The surface covered by this minibinder is mostly β-sheet, bordered by loops, and belongs to a YceI family protein from Paracoccaceae. Its strands offer backbone hydrogen bonds and a mix of hydrophobic and charged side chains. The structures and binding effects described here are model predictions, so experiments might tell a different story.

Target sequence: MGGNPARGTMPVKTADIRLDLDNIPASSVVATVDAAAARAGIVFATQAMRSPLVLYTARHPEIVFRSTRITGNVNSARIEGEITIRGVTRPITLDAQVFRQFGTEAGDRRKLSILLRGSVNRSEFGADGYPGFVGEIVTLDILTRITLAE

Starting binder: MSRYRLDALRAFLESDNARVLVFEADADGDTFRVLVLDESDPEAKEEKARIKREWVRELEPLDGEPTERYRAVLERLR

Here is the predicted structure of the unmutated complex.
């Protein structure tokens, strides 16, 4: 069961990222993932992920995150929001730190990387199939690369 | 207030049964990659460490040179 890495896909459909780096609380994020297009690298795992026991993508094709309250600053921000998985919306909190991308000059605000950390309890969304393979609490460490769009 | 475009997203999803899912998305190309790592496998453990080192190389402080805080970010990615 998985001594070797397998590759899958889960496309980001849209992302609306608005940042005020000098006033982080004025920022907002909305992101939509096309869960119905997701693949887990092998057919059985893909079918399991899409099934009613996990993501139920036949009925709920998208995963949506929407920020509701952001506090802090670029060095330590807290993003409160709502995430919808499998048709169930629950609050989630992410801790965030803003960096510039490798190879940019100090003070560059055009090319950024944001490190995010949080956790979800997948049973809160009814996505609790295969408990022997995936635990109930899933810890998230996320690294994004973003570029100023104007 | 400025709008930003998402260019890429990488994530570690870890659960208490030692299964780690690492994925990478190219928002422009609409492609995610998901790596499923079983930490009981030494080769998978080394691959996780390699990916974390790659993440660290992506991060620069907004102002100035890398600092002890930057190193603390490395520890949290462990």
């Amino acid at each position: 069961m998985g001594g070797n890495p397998a590759r899958g896909t889960m496309p980001v459909k849209t992302a609306d990222i608005r940042l005020d780096l000098d006033n982080i609380p004025a920022s907002s994020v909305v992101a939509t993932v096309d869960a119905a297009a997701a693949r887990a690298g092998i057919v059985f795992a893909t079918q399991a992920m899409r099934s009613p026991l996990v993501l139920y993508t036949a009925r709920h094709p998208e995963i949506v995150f929407r920020s509701t309250r952001i506090t802090g600053n670029v060095n330590s921000a807290r993003i409160e929001g709502e995430i919808t998985i499998r048709g169930v919306t629950r609050p989630i909190t992410l801790d965030a730190q803003v960096f510039r991308q490798f190879g940019t000059e100090a003070g560059d605000r055009r090319k950024l990387s944001i490190l995010l950390r949080g956790s979800v309890n997948r049973s809160e969304f009814g996505a609790d199939g295969y408990p022997g393979f995936v635990g109930e609490i899933v810890t998230l460490d996320i690294l994004t690369r973003i570029t100023l769009a104007e | 207030m400025s709008r930003y475009r998402l260019d890429a997203l990488r994530a570690f999803l870890e659960s208490d049964n030692a299964r780690v899912l690492v994925f990478e998305a190219d928002a422009d190309g609409d492609t995610f990659r998901v790596l499923v790592l079983d930490e009981s496998d030494p080769e998978a453990k080394e691959e996780k460490a390699r990916i974390k080192r790659e993440w660290v190389r992506e991060l620069e402080p907004l102002d100035g040179e890398p600092t002890e805080r930057y190193r603390a970010v490395l520890e949290r990615l462990r």

The binder's long first strand pairs with the target's Ile17 and Leu19, then runs along target residues 149 to 139. Binder residues 55 to 62 cover a neighboring patch around the target's Phe99, Arg100 and Phe102. Each variant is compared with the parent sequence, meaning the best design so far. Swapped residues always belong to the binder, and the partners they touch belong to the target.

## Variant 1: positions 15 and 76

Arginine goes in place of Ser15, which touches Val134 and hydrogen-bonds to the Gly135 backbone, and lysine in place of Arg76, which sits near Arg117. Predicted binding stays put. Arg15 shifts onto Phe133, while Lys76 only grazes Arg117. One loop contact seems to substitute for another, and position 76 remains positive beside a positive partner.

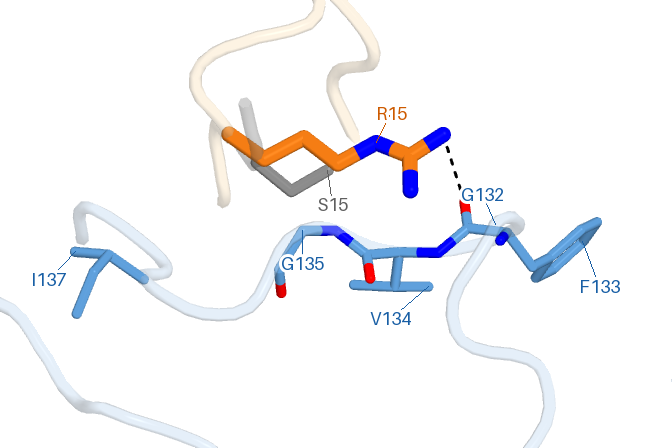
Arginine in place of Ser15 near Phe133, Val134 and Gly135, with the old side chain gray, the new one orange and target residues blue. Only one of the repeated predictions is pictured each time, with dashes for its possible hydrogen bonds; the text counts only contacts that most of the models share.

## Variant 2: positions 31 and 66

Isoleucine goes in place of Thr31, which grazes Thr9, and asparagine in place of Pro66, which has no stable partner. Predicted affinity is higher than the parent's. Ile31 just brushes Gly8, and Asn66 finds no lasting contact. The binder's Arg76 now packs against Arg117, but other contacts disappear, leaving the gain unexplained. Both swaps enter the parent sequence.

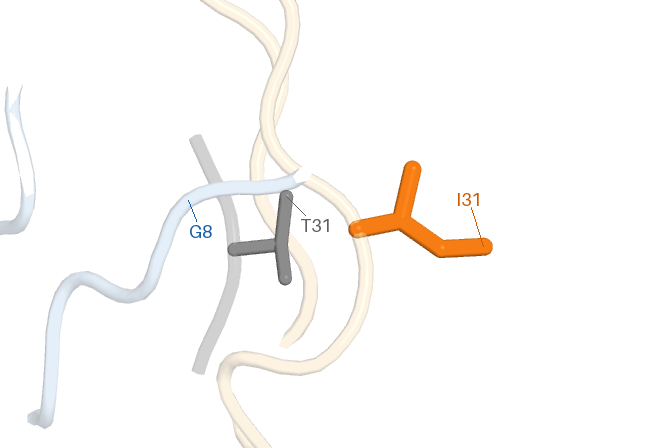
Isoleucine in place of Thr31 near Gly8, with the old binder overlaid on the new pose.

## Variant 3: positions 11 and 15

Here we have leucine in place of Ala11, which lightly touches Asp141 and Ile142, and aspartate in place of Ser15, which rests on Val134. The modelled interface binds about as before. Leu11 packs against Leu140 and Ile142, and Asp15 adds a hydrogen bond to the Gly135 backbone. The binder's Asn17 loses its hold on Phe133 and Val134, possibly cancelling those gains. Neither swap is kept.

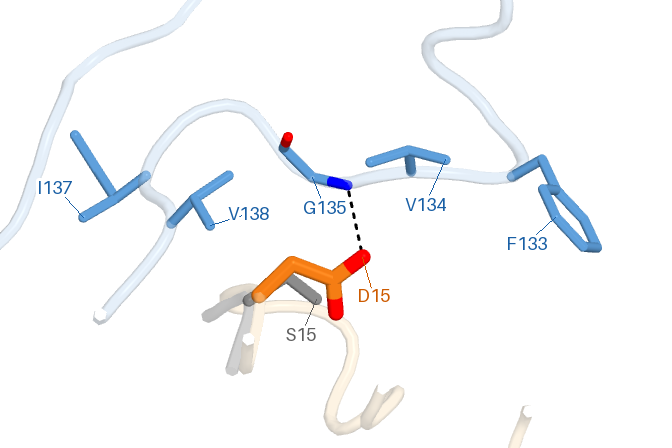
Aspartate in place of Ser15 near Val134 and Gly135.

## Variant 4: positions 5 and 60

Glutamine goes in place of Arg5, whose backbone pairs with Thr147, and tyrosine in place of Glu60, which pairs with Arg100 and packs against it and Phe102. The variant ranks far below the parent for predicted binding. The pose changes: Tyr60 keeps the old contacts, but Gln5 moves to Asn75 and Val98. Disrupted pairing of the first strand is a plausible cause.

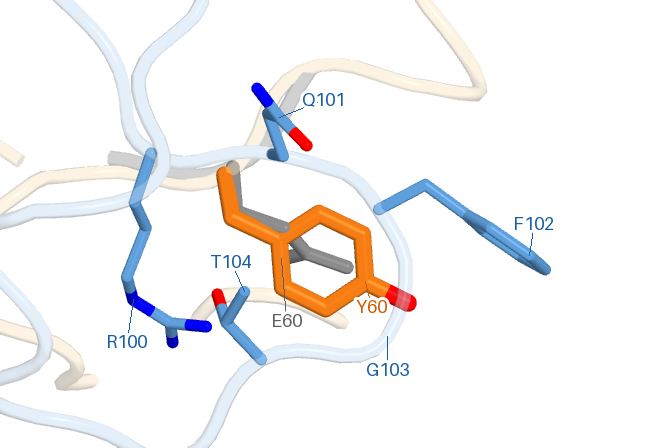
Tyrosine in place of Glu60 near Arg100 and Phe102.

## Variant 5: positions 4 and 30

Proline goes in place of Tyr4, and serine in place of Asp30, which skims Arg7 and Gly8. Tyr4 pairs with Ile17, hydrogen-bonds to the Arg109 backbone and nestles among Ile17, Leu19, Leu112, Ile146 and Leu148. The model estimates that these swaps greatly diminish binding. No reliable pose emerges. Proline lacks both a backbone NH and an aromatic ring, so it probably compromises pairing and packing together.

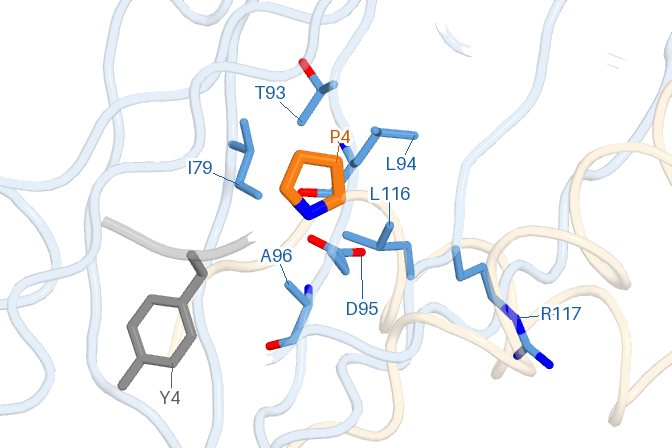
Proline in place of Tyr4, overlaid on the parent's pose, with target residues including Leu94, Asp95 and Leu116.

## Variant 6: positions 69 and 77

Tryptophan goes in place of Arg69, which lies against Asn75, and tyrosine in place of Leu77, which lies against Leu115. Predicted binding holds roughly steady. Trp69 hydrogen-bonds to Asn75 and reaches Gln97 and Phe99, while Tyr77 trades Leu115 for a hydrogen bond to Asp141. The binder's Leu13 loses Val138 and Leu140, so gains and losses may balance. The parent sequence stands.

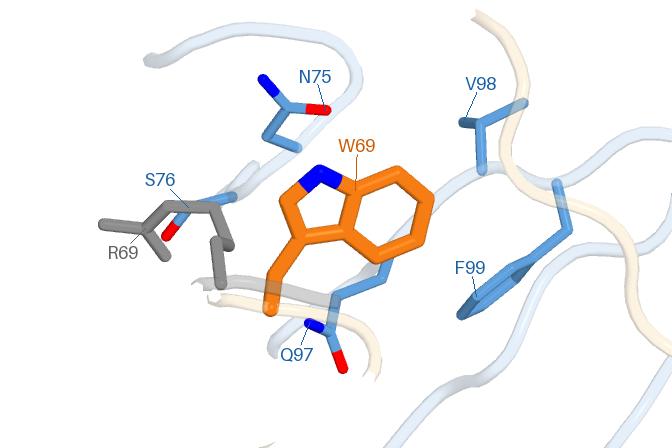
Tryptophan in place of Arg69 near Asn75, Gln97 and Phe99.

## Variant 7: positions 2 and 69

This variant has threonine in place of Ser2, whose backbone pairs with Leu19, and histidine in place of Arg69, the neighbor of Asn75. Computed affinity is similar to the parent's. Thr2 keeps the pairing and adds packing against Leu148, whereas His69 has no stable partner. With tryptophan also tolerated, position 69 appears permissive. Neither swap carries forward.

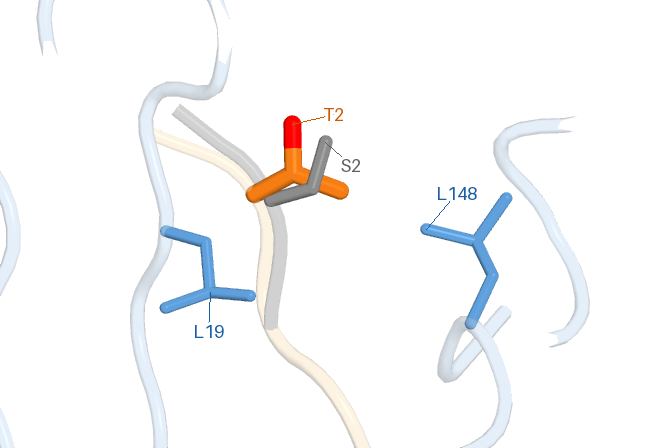
Threonine in place of Ser2 near Leu19 and Leu148.

## Variant 8: positions 58 and 59

Aspartate goes in place of Glu58, which pairs with Phe102 and forms a salt bridge with Arg145, and glutamine in place of Leu59, which packs against Phe99 and Leu143. The modelled interface binds worse. Asp58 keeps the backbone bond but loses the salt bridge. Gln59 retains both neighbors and hydrogen-bonds to Ser113, while the binder's Trp55 loses Leu115. The shorter acid and the polar amide in a hydrophobic patch could each be costly.

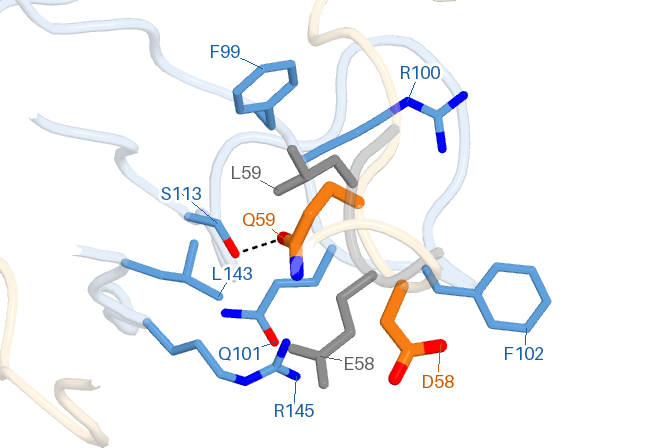
Glutamine in place of Leu59 and aspartate in place of Glu58, near Phe99, Phe102, Leu143 and Arg145.

## Variant 9: positions 11 and 19

Aspartate goes in place of Ala11, which grazes Asp141 and Ile142, and asparagine in place of Arg19, which packs against Phe133 and hydrogen-bonds to the Gly132 and Phe133 backbone. Against the parent, predicted binding ranks far lower. The model cannot settle on a pose. Aspartate probably suits an acidic and hydrophobic neighborhood poorly, and asparagine may be too short to reach Phe133.

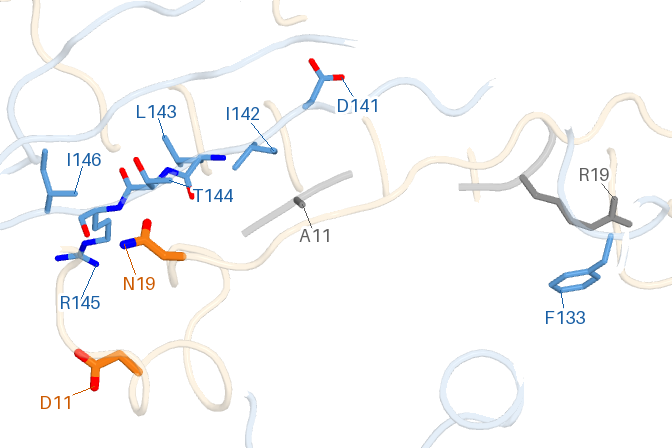
Asparagine in place of Arg19 and aspartate in place of Ala11, overlaid on the parent's pose, with Phe133, Asp141 and Ile142.

## Variant 10: positions 57 and 62

Glutamate goes in place of Arg57, which brushes Phe102, and isoleucine in place of Leu62, which rests on Val74. The model estimates little change in binding. Glu57 stays peripheral, which may be why the charge reversal is tolerated. Ile62 lightly touches several residues, including Val98 and Leu112, and a hydrophobic group of the same size seems sufficient. The parent sequence is unchanged.

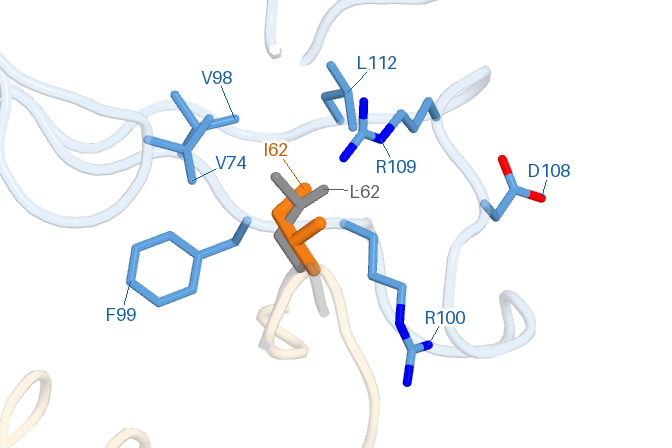
Isoleucine in place of Leu62 near Val74, Val98 and Leu112.

## Variant 11: positions 4 and 5

Tryptophan goes in place of Tyr4, which sits in the hydrophobic cluster around Ile17 and Leu148, and histidine in place of Arg5, which pairs with Thr147. Predicted binding falls sharply, and no dependable pose is found. The bulkier ring may not fit where tyrosine does, although the swap at position 5 could be equally responsible.

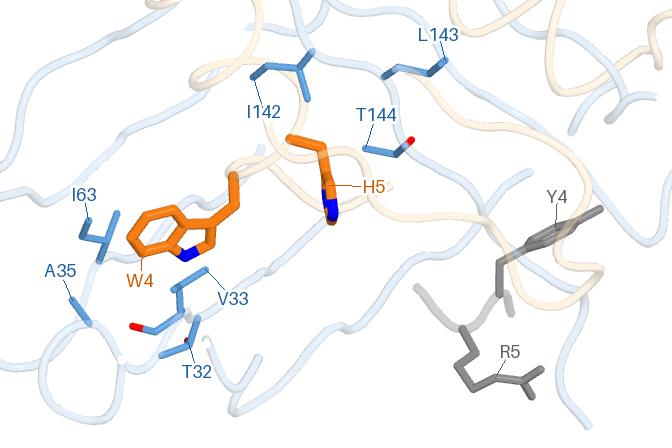
Tryptophan in place of Tyr4 and histidine in place of Arg5, overlaid on the parent's pose, with target residues including Val33, Ile63 and Leu143.

## Variant 12: positions 15 and 76

Aspartate goes in place of Ser15, which touches Val134, and methionine in place of Arg76, which packs against the like-charged Arg117. Predicted affinity is higher than the parent's. Asp15 lies against Gly135, and Met76 keeps the packing against Arg117 without a positive charge. Relief of repulsion is a likely reason, since the earlier variants with Lys76 or Asp15 show no gain, but neither swap is tested alone. Both join the parent sequence.

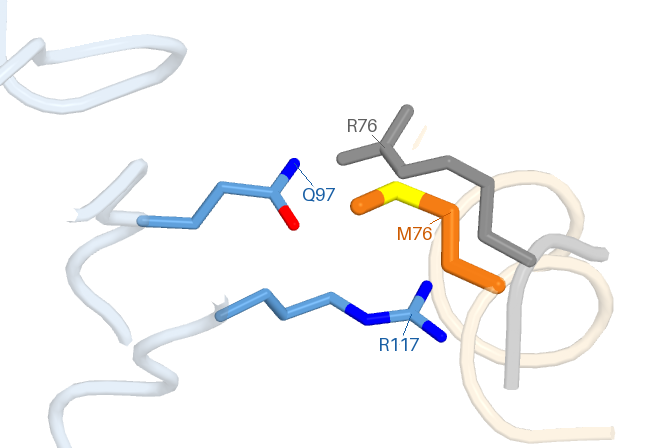
Methionine in place of Arg76 near Gln97 and Arg117.

## Variant 13: positions 8 and 16

Glycine goes in place of Ala8, which pairs with and packs against Arg145, and glutamate in place of Asp16, which touches Gly135 and hydrogen-bonds to Glu136 and Ile137. The modelled interface binds less well. Gly8 keeps the pairing but loses the packing. Glu16 still bonds to both partners, though no longer backbone to backbone with Ile137. Glycine's flexibility may also loosen the strand.

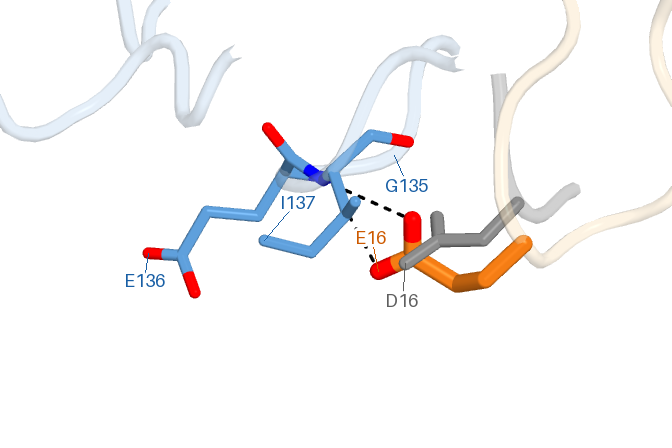
Glutamate in place of Asp16 near Gly135, Glu136 and Ile137.

## Variant 14: positions 12 and 30

Isoleucine goes both in place of Phe12, whose backbone pairs with Asp141, and in place of Asp30, which skims Gly8 and Thr9. The variant ranks below the parent for predicted binding. Ile12 preserves the pairing, while Ile30 pairs with Met10 and packs against Met10 and Val12. These added contacts do not account for the decline.

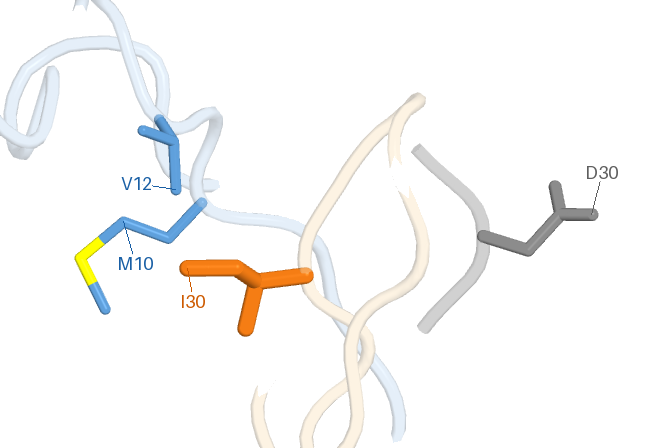
Isoleucine in place of Asp30 near Met10 and Val12, with the old binder overlaid on the new pose.

## Variant 15: positions 30 and 62

Leucine goes in place of Asp30, beside Gly8 and Thr9, and tyrosine in place of Leu62, which rests on Val74 and pairs with Gly107. The model estimates a large loss of binding. Leu30 packs against Met10. Tyr62 reaches Leu21, Val98 and Leu112 and hydrogen-bonds to Arg109, but loses the Gly107 bond. Its ring may crowd a site that accepts leucine or isoleucine, though removing Asp30 could also contribute.

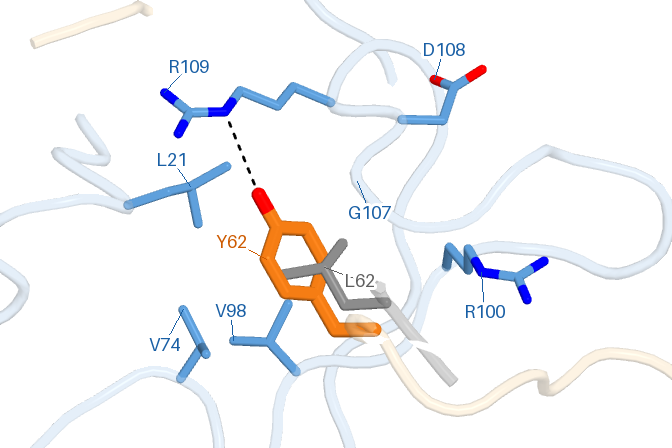
Tyrosine in place of Leu62 near Leu21, Val74, Gly107 and Arg109.

## Variant 16: positions 8 and 60

Tyrosine goes in place of Ala8, which lies against Arg145, and isoleucine in place of Glu60, which lies against Arg100 and Phe102. Predicted binding drops steeply. Both new residues keep the same partners, so the contacts offer no explanation. Losing a negative charge near Arg100 is one possibility, and excess bulk at position 8 is another.

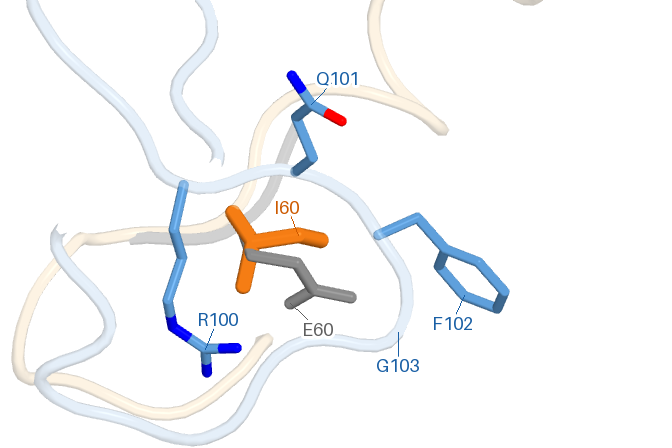
Isoleucine in place of Glu60 near Arg100 and Phe102.

## Variant 17: positions 3 and 5

Lysine goes in place of Arg3, which pairs with Ala149 and packs against Arg18 despite their like charges, and asparagine in place of Arg5, which pairs with and packs against Thr147. Computed affinity is far lower. In the altered pose, Lys3 has no stable partner and Asn5 moves to Asn75. Every replacement of Arg5 accompanies a shifted or uncertain pose, suggesting that it helps position the strand.

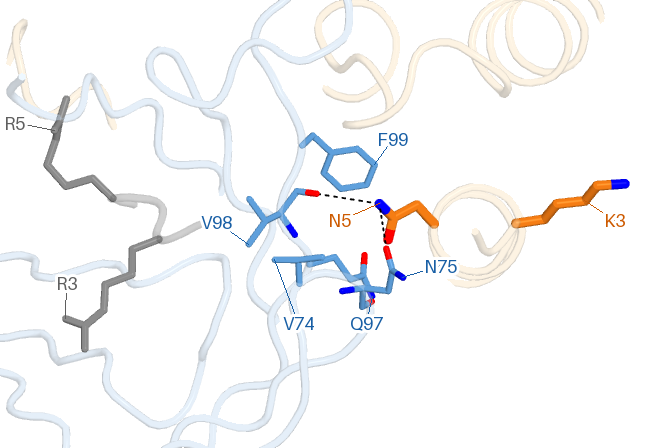
Asparagine in place of Arg5 and lysine in place of Arg3, with the old binder overlaid on the new pose and Val74, Asn75 and Phe99 shown.

## Variant 18: positions 13 and 63

Arginine goes in place of Leu13, which packs against Val138 and Leu140, and glutamine in place of Asp63, which has no lasting contact. The modelled interface binds much worse. Arg13 keeps both neighbors and adds Val134, while Gln63 merely brushes Gly107. Placing a charge among three hydrophobic side chains is probably expensive.

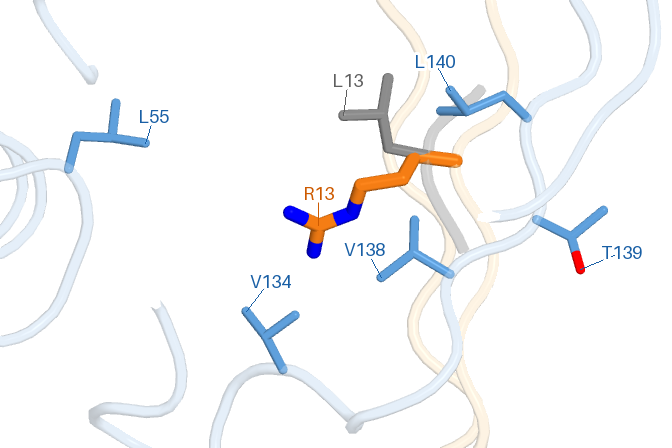
Arginine in place of Leu13 near Val134, Val138 and Leu140.

## Variant 19: positions 19 and 60

Valine goes in place of Arg19, which hydrogen-bonds to the Phe133 backbone, and leucine in place of Glu60, the partner of Arg100 and Phe102. Predicted binding ranks below the parent's. Val19 loses the hydrogen bond and only grazes Phe133. Leu60 keeps the old contacts and adds Gln101, but cannot complement the charge of Arg100. Either loss could explain the result.

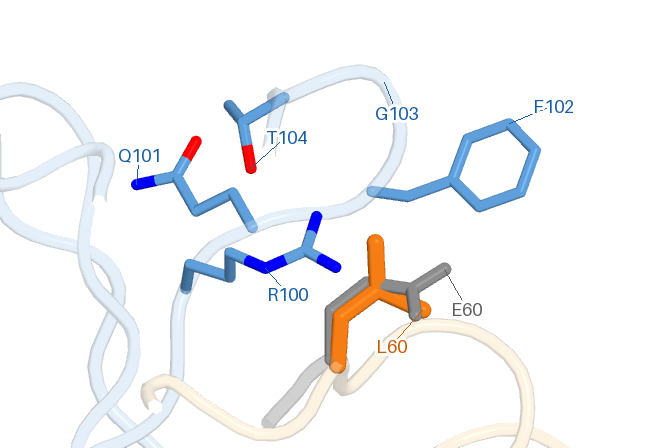
Leucine in place of Glu60 near Arg100, Gln101 and Phe102.

## The resulting design

The best design is variant 12, with isoleucine in place of Thr31, asparagine in place of Pro66, aspartate in place of Ser15 and methionine in place of Arg76. Its interface is modelled with confidence, and its predicted binding is far better than the starting binder's.

Final binder: MSRYRLDALRAFLEDDNARVLVFEADADGDIFRVLVLDESDPEAKEEKARIKREWVRELEPLDGENTERYRAVLEMLR

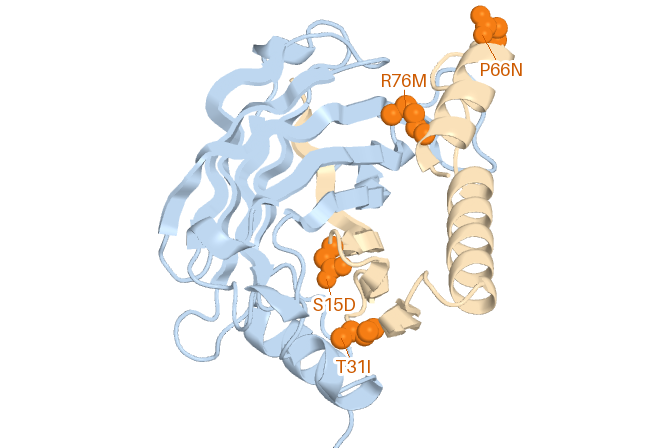
The whole final complex, with the target pale blue, the binder pale orange and side chains that differ from the start as orange spheres.

Because the swaps come in pairs, lessons about single positions remain inferences. The predictions favor a long binder strand paired with the target's sheet, with Tyr4 in the hydrophobic cluster around Ile17, Arg5 against Thr147, Ala8 against Arg145 and Leu13 against Val138 and Leu140. Beyond that strand, they favor Arg19 reaching the target's Phe133, hydrophobic Trp55 and Leu59 over the target's Leu143, glutamates at binder positions 58 and 60, and leucine or isoleucine at 62. Opposite the target's Arg117, uncharged methionine appears preferable to a positive side chain.

Binder positions 2, 15, 57 and 69 look tolerant. The predictions disfavor proline or glycine in the pairing strand, charges facing hydrophobic patches, larger rings at binder positions 4 and 62, and replacement of Asp30. They favor preserved backbone pairing and well-matched chemistry over simply adding contacts.